Substitutions in a minibinder against a Cytophagales GNAT family N-acetyltransferase

Target, a GNAT family N-acetyltransferase from Cytophagales: MIDTNRLSIRPLTLDQLRLHLAGGTALEDEFGALPGHREVVEPLLSILKHFTIPFLQNPNRQPLYDTIWIARDRTLNQFVADAKFKGAPDEEQTVEIGYGTYPAFQRRGYMTELVGGLVAWALKQSGVRRVTAETAVTNTASQAVLLNNGFHPFAQDEHTRWWERER

Starting binder: MKFKEMTHEQQTAVLENLLDLIVRFENGEPGEGEIIEGILDSLKLIVSDEEYDEASKKSNEELAAYARKVWLRAAISLAYQKN

Here is the predicted structure of the unmutated complex.
Amino acid sequence: MIDTNRLSIRPLTLDQLRLHLAGGTALEDEFGALPGHREVVEPLLSILKHFTIPFLQNPNRQPLYDTIWIARDRTLNQFVADAKFKGAPDEEQTVEIGYGTYPAFQRRGYMTELVGGLVAWALKQSGVRRVTAETAVTNTASQAVLLNNGFHPFAQDEHTRWWERER
Amino acid sequence: MKFKEMTHEQQTAVLENLLDLIVRFENGEPGEGEIIEGILDSLKLIVSDEEYDEASKKSNEELAAYARKVWLRAAISLAYQKN
């Protein structure tokens, strides 16, 4: 459970993931949030349907590195963005993060705030000493989010830049 | 053409095809050899040549499990890259 200046950031339970996948206002109703601009489109639809939900049906699995973390602006009372880790920490104690703002809420600093909250949380966890992310070399907005959260580049090819932040 | 050189629509199509092949393998559908060749063809587009060479040596079950991991990492990247 993570709270930032504007955001309540929560990992979705298995049942809440099903509400997220169902669309409409089902997830908002569950949280007492106002309907807005939350959407689930491909490939996230297929990720949830074929990987995340089936994976979490096994109760022995740790959900926090496989579920969606959803951000709600407390003043608007609307969901504005979400993020997902790309699996549990590896043997080098590293997690990788993906993140996105729903289109209506871009360019308001939400993504910097969401990533900041998640990275701070992740680096406090046992078995996590490093968070990584990737961006397209052309995606200057996403790169700014990472720079503002203390990431630095460590690798690049023609199309992709890889970023890291250590404990 | 490598996966990262493709448009969003092309990347989506590659991932949809790969997922279909993985699911068909896991369901035991006929044509296992063709399904496995399709998985390898998809991986060749997505992973490095070194990773592809290692993948090509796996058993069919190990290959399908590996392909699921590759699919998931690529799909999460695609889901979030436009923000």

All structures and effects on binding were computed, and none was measured experimentally.

1. With p.Lys82Leu in the starting binder, predicted binding was essentially unchanged. Lys82, in the binder's C-terminal loop, had only grazed target Val41 and Gln106, whereas leucine rested against target Tyr99. The new hydrophobic contact brought no evident benefit, and the starting design remained the current lead.

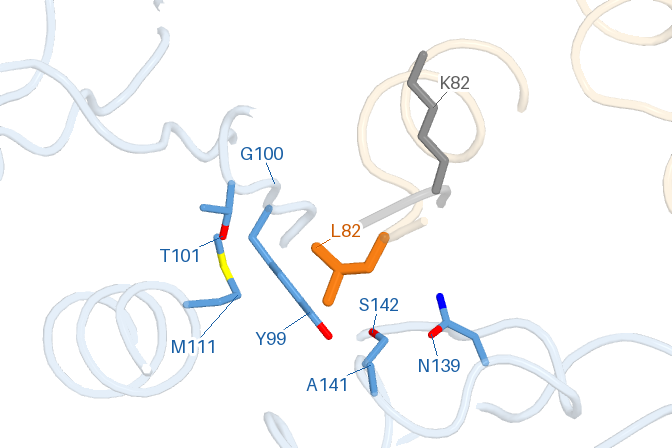
The p.Lys82Leu site, with the old side chain in gray, the new one in orange and target residues, including Tyr99, Gly100 and Asn139, in blue. In every panel, a dashed line is a polar contact in that particular model; the description keeps to bonds found in a majority of the models.

2. The p.Tyr80Asn variant underperformed in silico and was dropped. In the same loop, Tyr80 had hydrogen-bonded to target Asp82 and lain across the target strand segments Asp82 to Lys84 and Gly98 to Gly100. With asparagine the binder could not be placed reliably, suggesting that a short amide could not replace the broad ring.

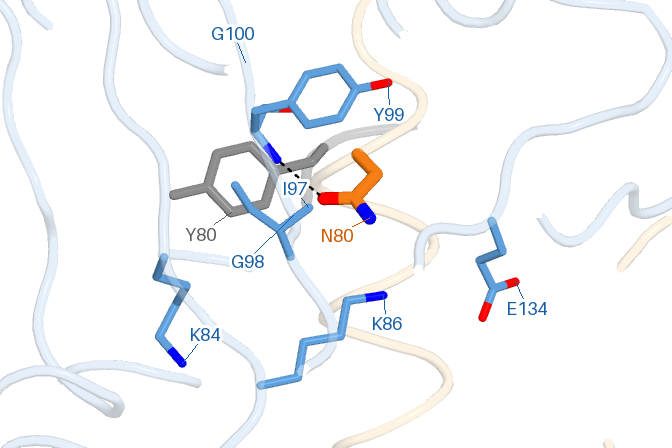
Binder p.Tyr80Asn beside target Lys84, Gly98, Tyr99 and Gly100.

3. Substitution p.Leu19Ala, in binder helix 1, was predicted to destabilize the complex and was not kept. Leucine had touched target His50 and Phe51, but alanine reached only Phe51. Binder Ala79 gained target Leu44, while binder Arg68 lost its hydrogen bond to the His50 backbone, and binder Trp71 and Leu72 lost target Ser46 and Ile47, respectively. Leucine's bulk probably supported the surrounding patch.

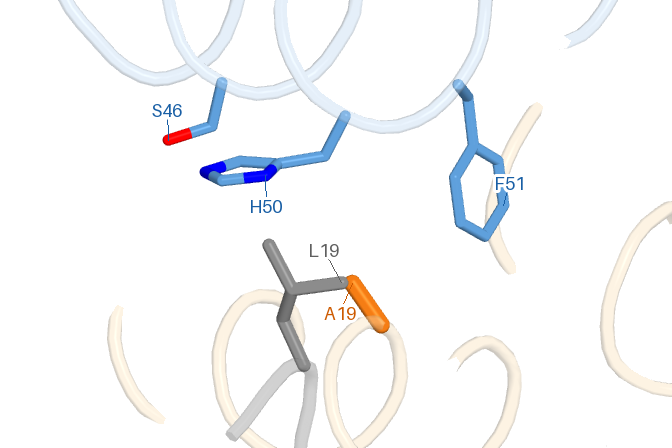
Binder p.Leu19Ala with target Ser46, His50 and Phe51.

4. After p.Asn83Ser, the binder was about as likely to bind, by the model, and the current lead stayed. The terminal asparagine had contacted target Gly100 and hydrogen-bonded to target Gln106. Serine held no lasting contact, although binder Ala79 gained target Leu44. The asparagine side chain therefore seemed dispensable.

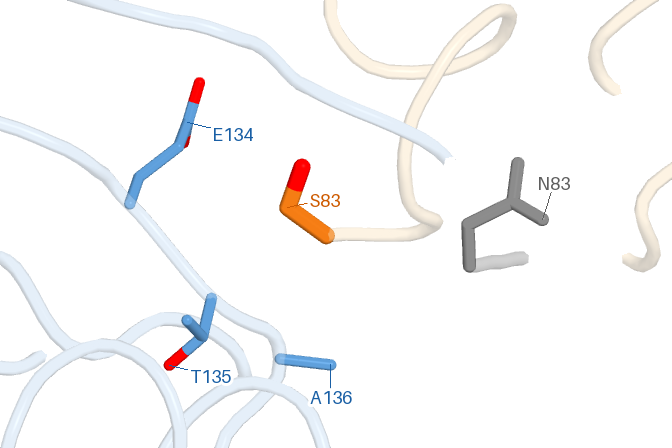
Binder p.Asn83Ser near target Glu134, Thr135 and Ala136, with the old binder overlaid on the new pose.

5. Predicted binding was reduced by p.Tyr80His, which was discarded. As with asparagine, the model found no dependable arrangement of the complex. Histidine is aromatic, but its smaller ring probably could not both cover the target strands and reach target Asp82 as tyrosine had.

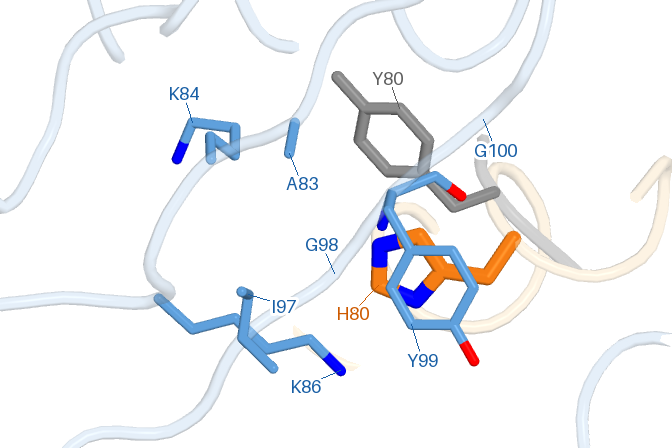
Binder p.Tyr80His among target Ala83, Lys84, Gly98 and Tyr99.

6. The p.Ala75Met variant was less likely to bind, by the model, and was set aside. Ala75, in binder helix 4, had sat against Pro43 and Ile47 of a target helix. Methionine left the binder's placement uncertain, perhaps because a long side chain had no room where the helices met.

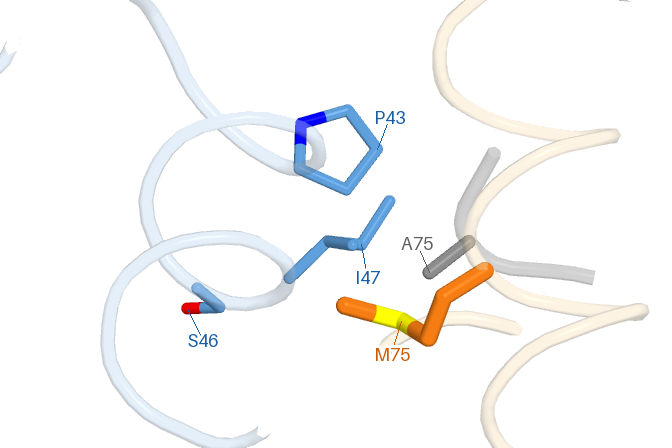
Binder p.Ala75Met facing target Pro43, Ser46 and Ile47.

7. With p.Leu78Val, the binder far outperformed the starting design in silico and became the current lead. This helix 4 position touched target Pro43 both before and after. The gains lay elsewhere, as binder Thr12, Leu15 and Ala79 met target Glu42, Pro43 and Leu44, respectively. The shorter valine may have let helices 1 and 4 settle closer to the target.

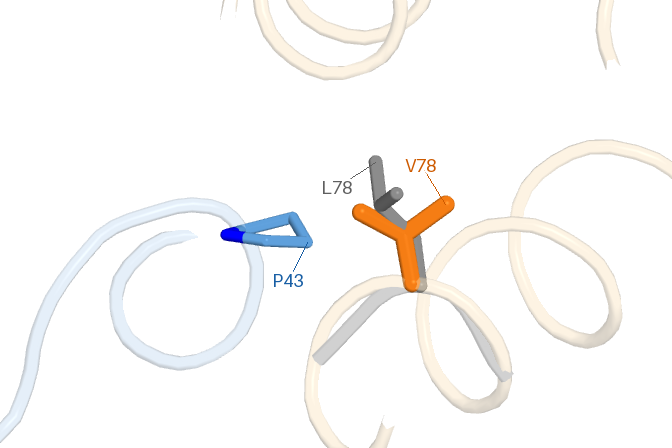
Binder p.Leu78Val against target Pro43.

8. Repeated on the Val78 background, p.Leu19Ala was predicted to diminish binding sharply and was rejected. Leucine's contacts with target His50 and Phe51 both disappeared. Binder Arg68 again lost its bond to the His50 backbone, and binder Leu72 again lost target Ile47. A new salt bridge from binder Lys4 to target Glu134 apparently could not compensate.

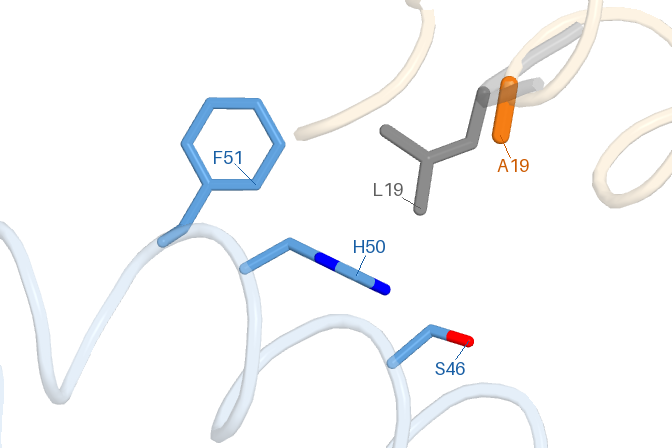
Target Ser46, His50 and Phe51 around binder p.Leu19Ala.

9. The p.Lys82Asp variant performed on a par with the current lead in silico and did not replace it. Aspartate, like lysine, merely brushed target Gln106 and Asn139, which may explain why reversing the charge mattered so little. Binder Lys4 gained its salt bridge to target Glu134, while binder Thr12 lost target Glu42.

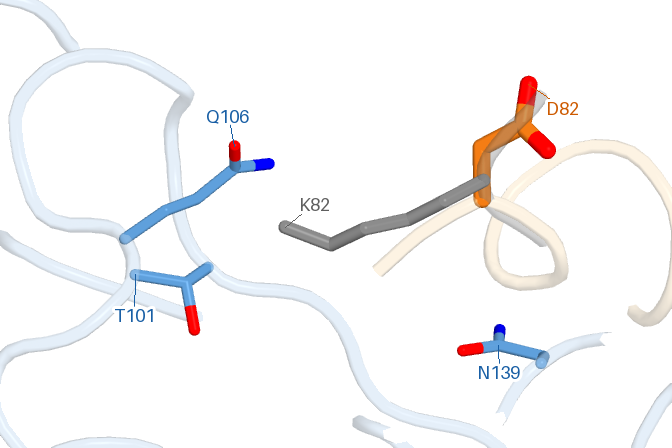
Binder p.Lys82Asp near target Thr101, Gln106 and Asn139.

10. Substitution p.Lys82Gly was predicted to boost binding and joined Val78 in the current lead. In place of lysine's marginal contacts, the glycine backbone hydrogen-bonded to the backbone of target Tyr99 and to target Ser142. Glycine's flexibility plausibly allowed a loop shape less accessible to lysine, leucine or aspartate. Binder Lys4 also paired with target Glu134, and binder Glu5 hydrogen-bonded to target His159, although it approached the similarly charged target Glu158.

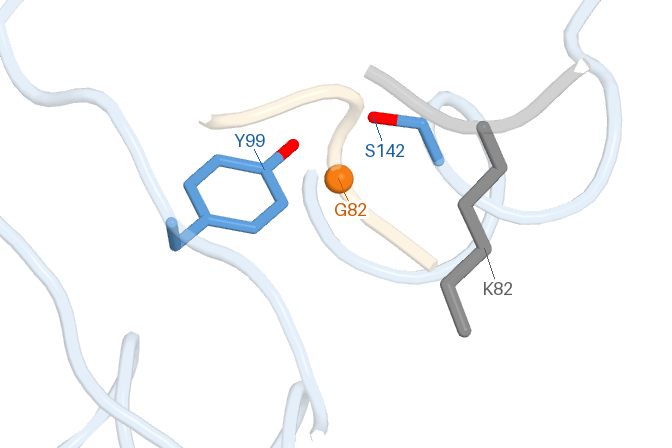
Binder p.Lys82Gly with target Tyr99 and Ser142, the old binder superimposed on the new pose.

11. Predicted binding was greatly reduced by p.Leu72Ala, so leucine stayed. From helix 4, it had spanned target Ile47 and Phe51, of which alanine kept only Phe51. Binder Ile76 picked up Ile47, but binder Leu15 and Ala75 lost target Pro43, and binder Arg68 lost Phe51. Removing this hydrophobic bulk seemed to loosen the fit along the target helix.

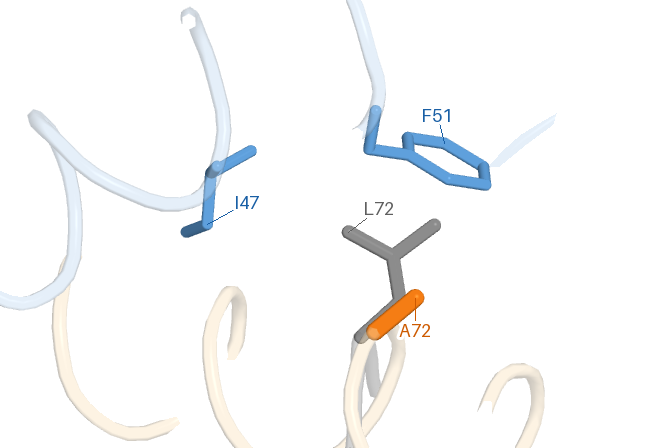
Binder p.Leu72Ala opposite target Ile47 and Phe51.

12. The pair p.His8Tyr/p.Gly82His underperformed in silico and was not carried forward. In helix 1, His8 had skimmed target Glu42 and Pro43, and tyrosine hydrogen-bonded to the Glu42 backbone. Binder His82 lost glycine's bonds to target Tyr99 and Ser142. Binder Ile76 and Tyr80 gained target Ile47 and Gly100, respectively, while binder Glu5 lost its bond to target His159 and binder Thr12 left Glu42. Losing glycine was a plausible cause, but neither substitution was tested alone.

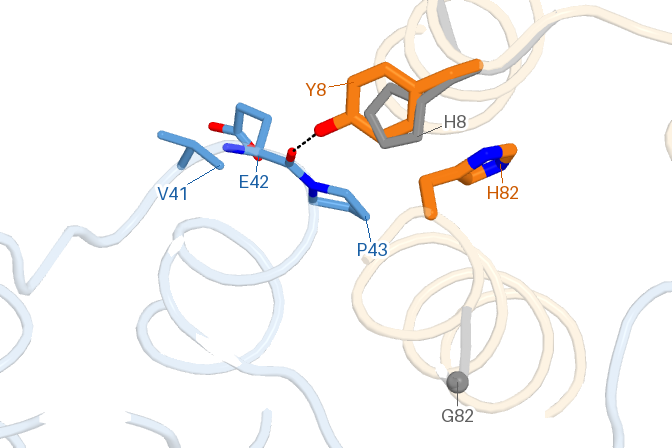
The p.His8Tyr/p.Gly82His variant at target Val41, Glu42 and Pro43, with the old binder overlaid on the new pose.

13. In helix 4, p.Arg73Asp was predicted to stabilize the complex and entered the current lead. Arg73 had formed a salt bridge with target Glu96 in the starting design, but by now only grazed target Lys86. Aspartate sat near Glu96, a like charge. The binder also lost its Lys4 salt bridge and the hydrogen bonds from its Glu5 and Gly82 to target His159 and Ser142. The contacts did not explain the gain.

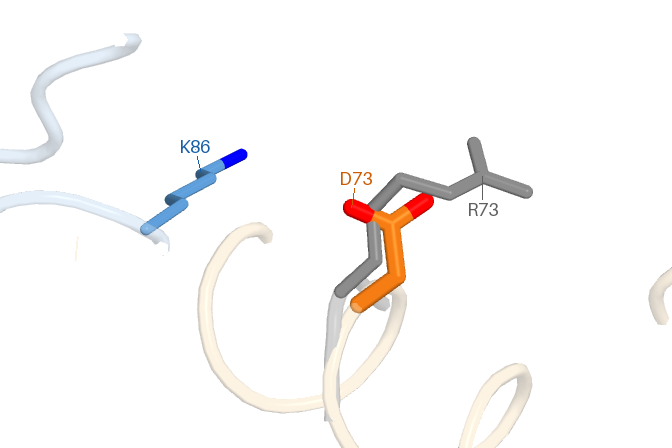
Binder p.Arg73Asp beside target Lys86.

14. Together, p.Lys4Arg/p.Leu72Ile made the design less likely to bind, by the model, and both were dropped. In the binder's N-terminal loop, arginine kept lysine's contact with target His159 and hydrogen bond to target Thr160, and added a salt bridge to target Glu134. Binder Ile72 retained target Ile47 and Phe51 but lost Phe55, which leucine reached in the current lead. Isoleucine's different branching may have cost that reach, though the two effects were not separated.

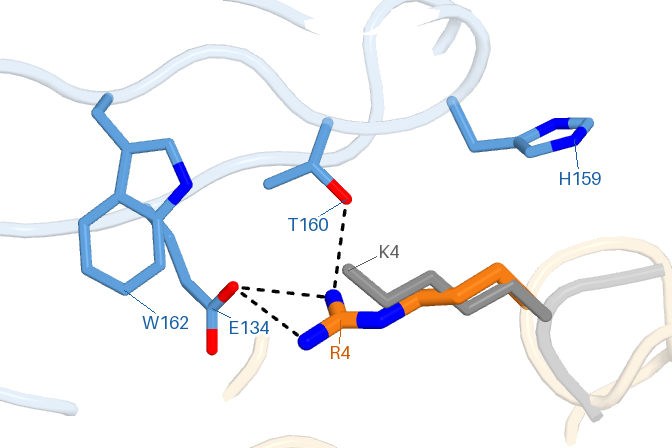
Binder p.Lys4Arg with target Glu134, His159, Thr160 and Trp162.

15. The combination p.Leu72Ile/p.Gln81Phe was predicted to destabilize the complex severely and was discarded. Binder Ile72 again missed target Phe55. In the C-terminal loop, Gln81 had made a backbone hydrogen bond to target Asn139, whereas phenylalanine lay against target Ile97, Gly98 and Glu134. The larger drop than in step 14 hinted at a cost from phenylalanine without isolating it.

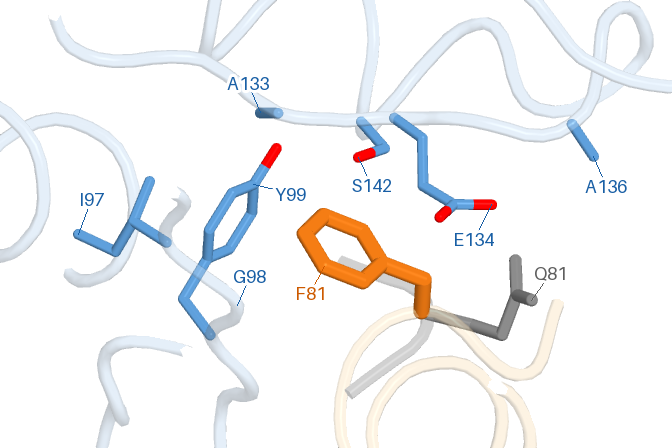
Binder p.Gln81Phe among target Ile97, Gly98 and Glu134.

16. With p.Leu19Tyr/p.Ala75Thr, predicted binding was strongly reduced, and the current lead stood. Both positions kept their target partners, His50 for Tyr19 and Pro43 and Ile47 for Thr75. However, binder Leu15, Arg68 and Trp71 lost target Pro43, Phe51 and Ile47, respectively, while binder Ile76 gained Ile47. Either larger, more polar side chain could have disturbed the fit between the helices.

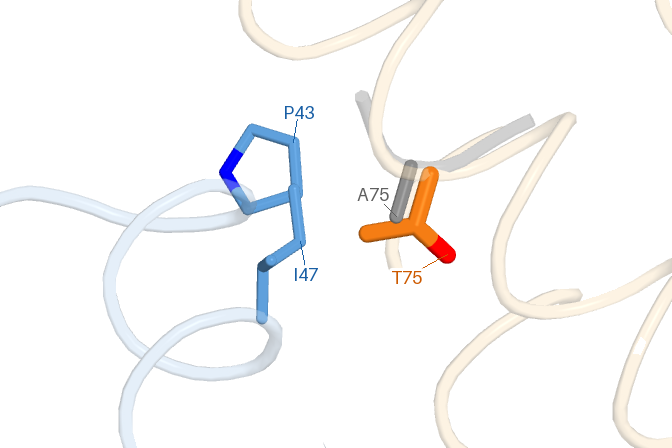
Binder p.Ala75Thr against target Pro43 and Ile47.

17. The helix 1 pair p.Glu16Thr/p.Val23Leu outperformed the current lead in silico and was adopted. Binder Glu16 had lain near the negative charge of target Glu42, whereas threonine made no persistent contact. Binder Leu23 rested on target His50, which valine had hardly reached, and the salt bridge from binder Lys4 to target Glu134 returned. Less repulsion, better packing or both could have contributed.

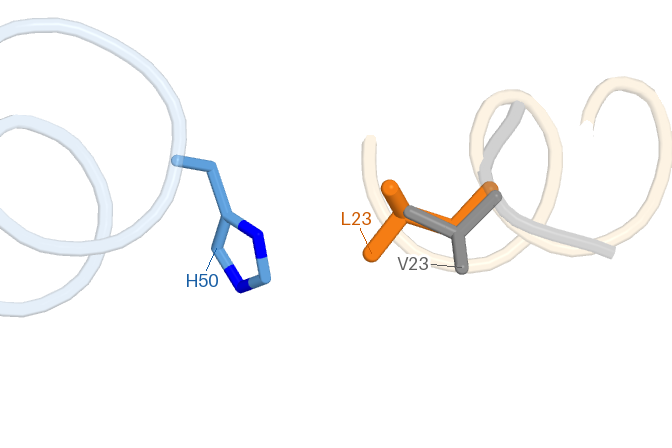
Binder p.Val23Leu next to target His50.

The best design overall carried p.Glu16Thr/p.Val23Leu/p.Arg73Asp/p.Leu78Val/p.Lys82Gly. It far outperformed the start in silico, and its interface was modelled with confidence.

Final binder: MKFKEMTHEQQTAVLTNLLDLILRFENGEPGEGEIIEGILDSLKLIVSDEEYDEASKKSNEELAAYARKVWLDAAISVAYQGN

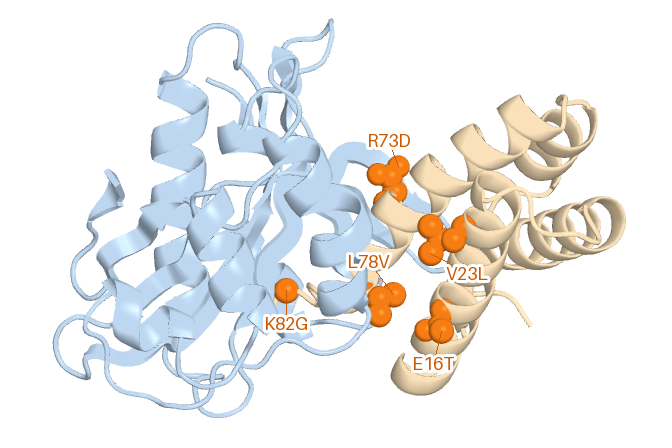
The whole final complex, with the target in pale blue, the binder in pale orange and side chains that differ from the start as orange spheres.

The predictions favored a closely fitted hydrophobic face against target Pro43, Ile47, His50, Phe51 and Phe55. On the binder, this meant leucine at 19 and 72 alongside Trp71, a small alanine at 75 and a compact valine at 78. Thr16 and Leu23 were favored as a pair, and Asp73 for unclear reasons. Against the target strands, the model preferred tyrosine at binder position 80 and glycine at 82, while position 83 tolerated serine. The predictions argued against alanine at 19 or 72, methionine at 75, and asparagine or histidine at 80. Binder Arg4, Tyr8, Tyr19, Ile72, Thr75, Phe81 and His82 appeared only in disfavored pairs, so their individual effects remained unresolved.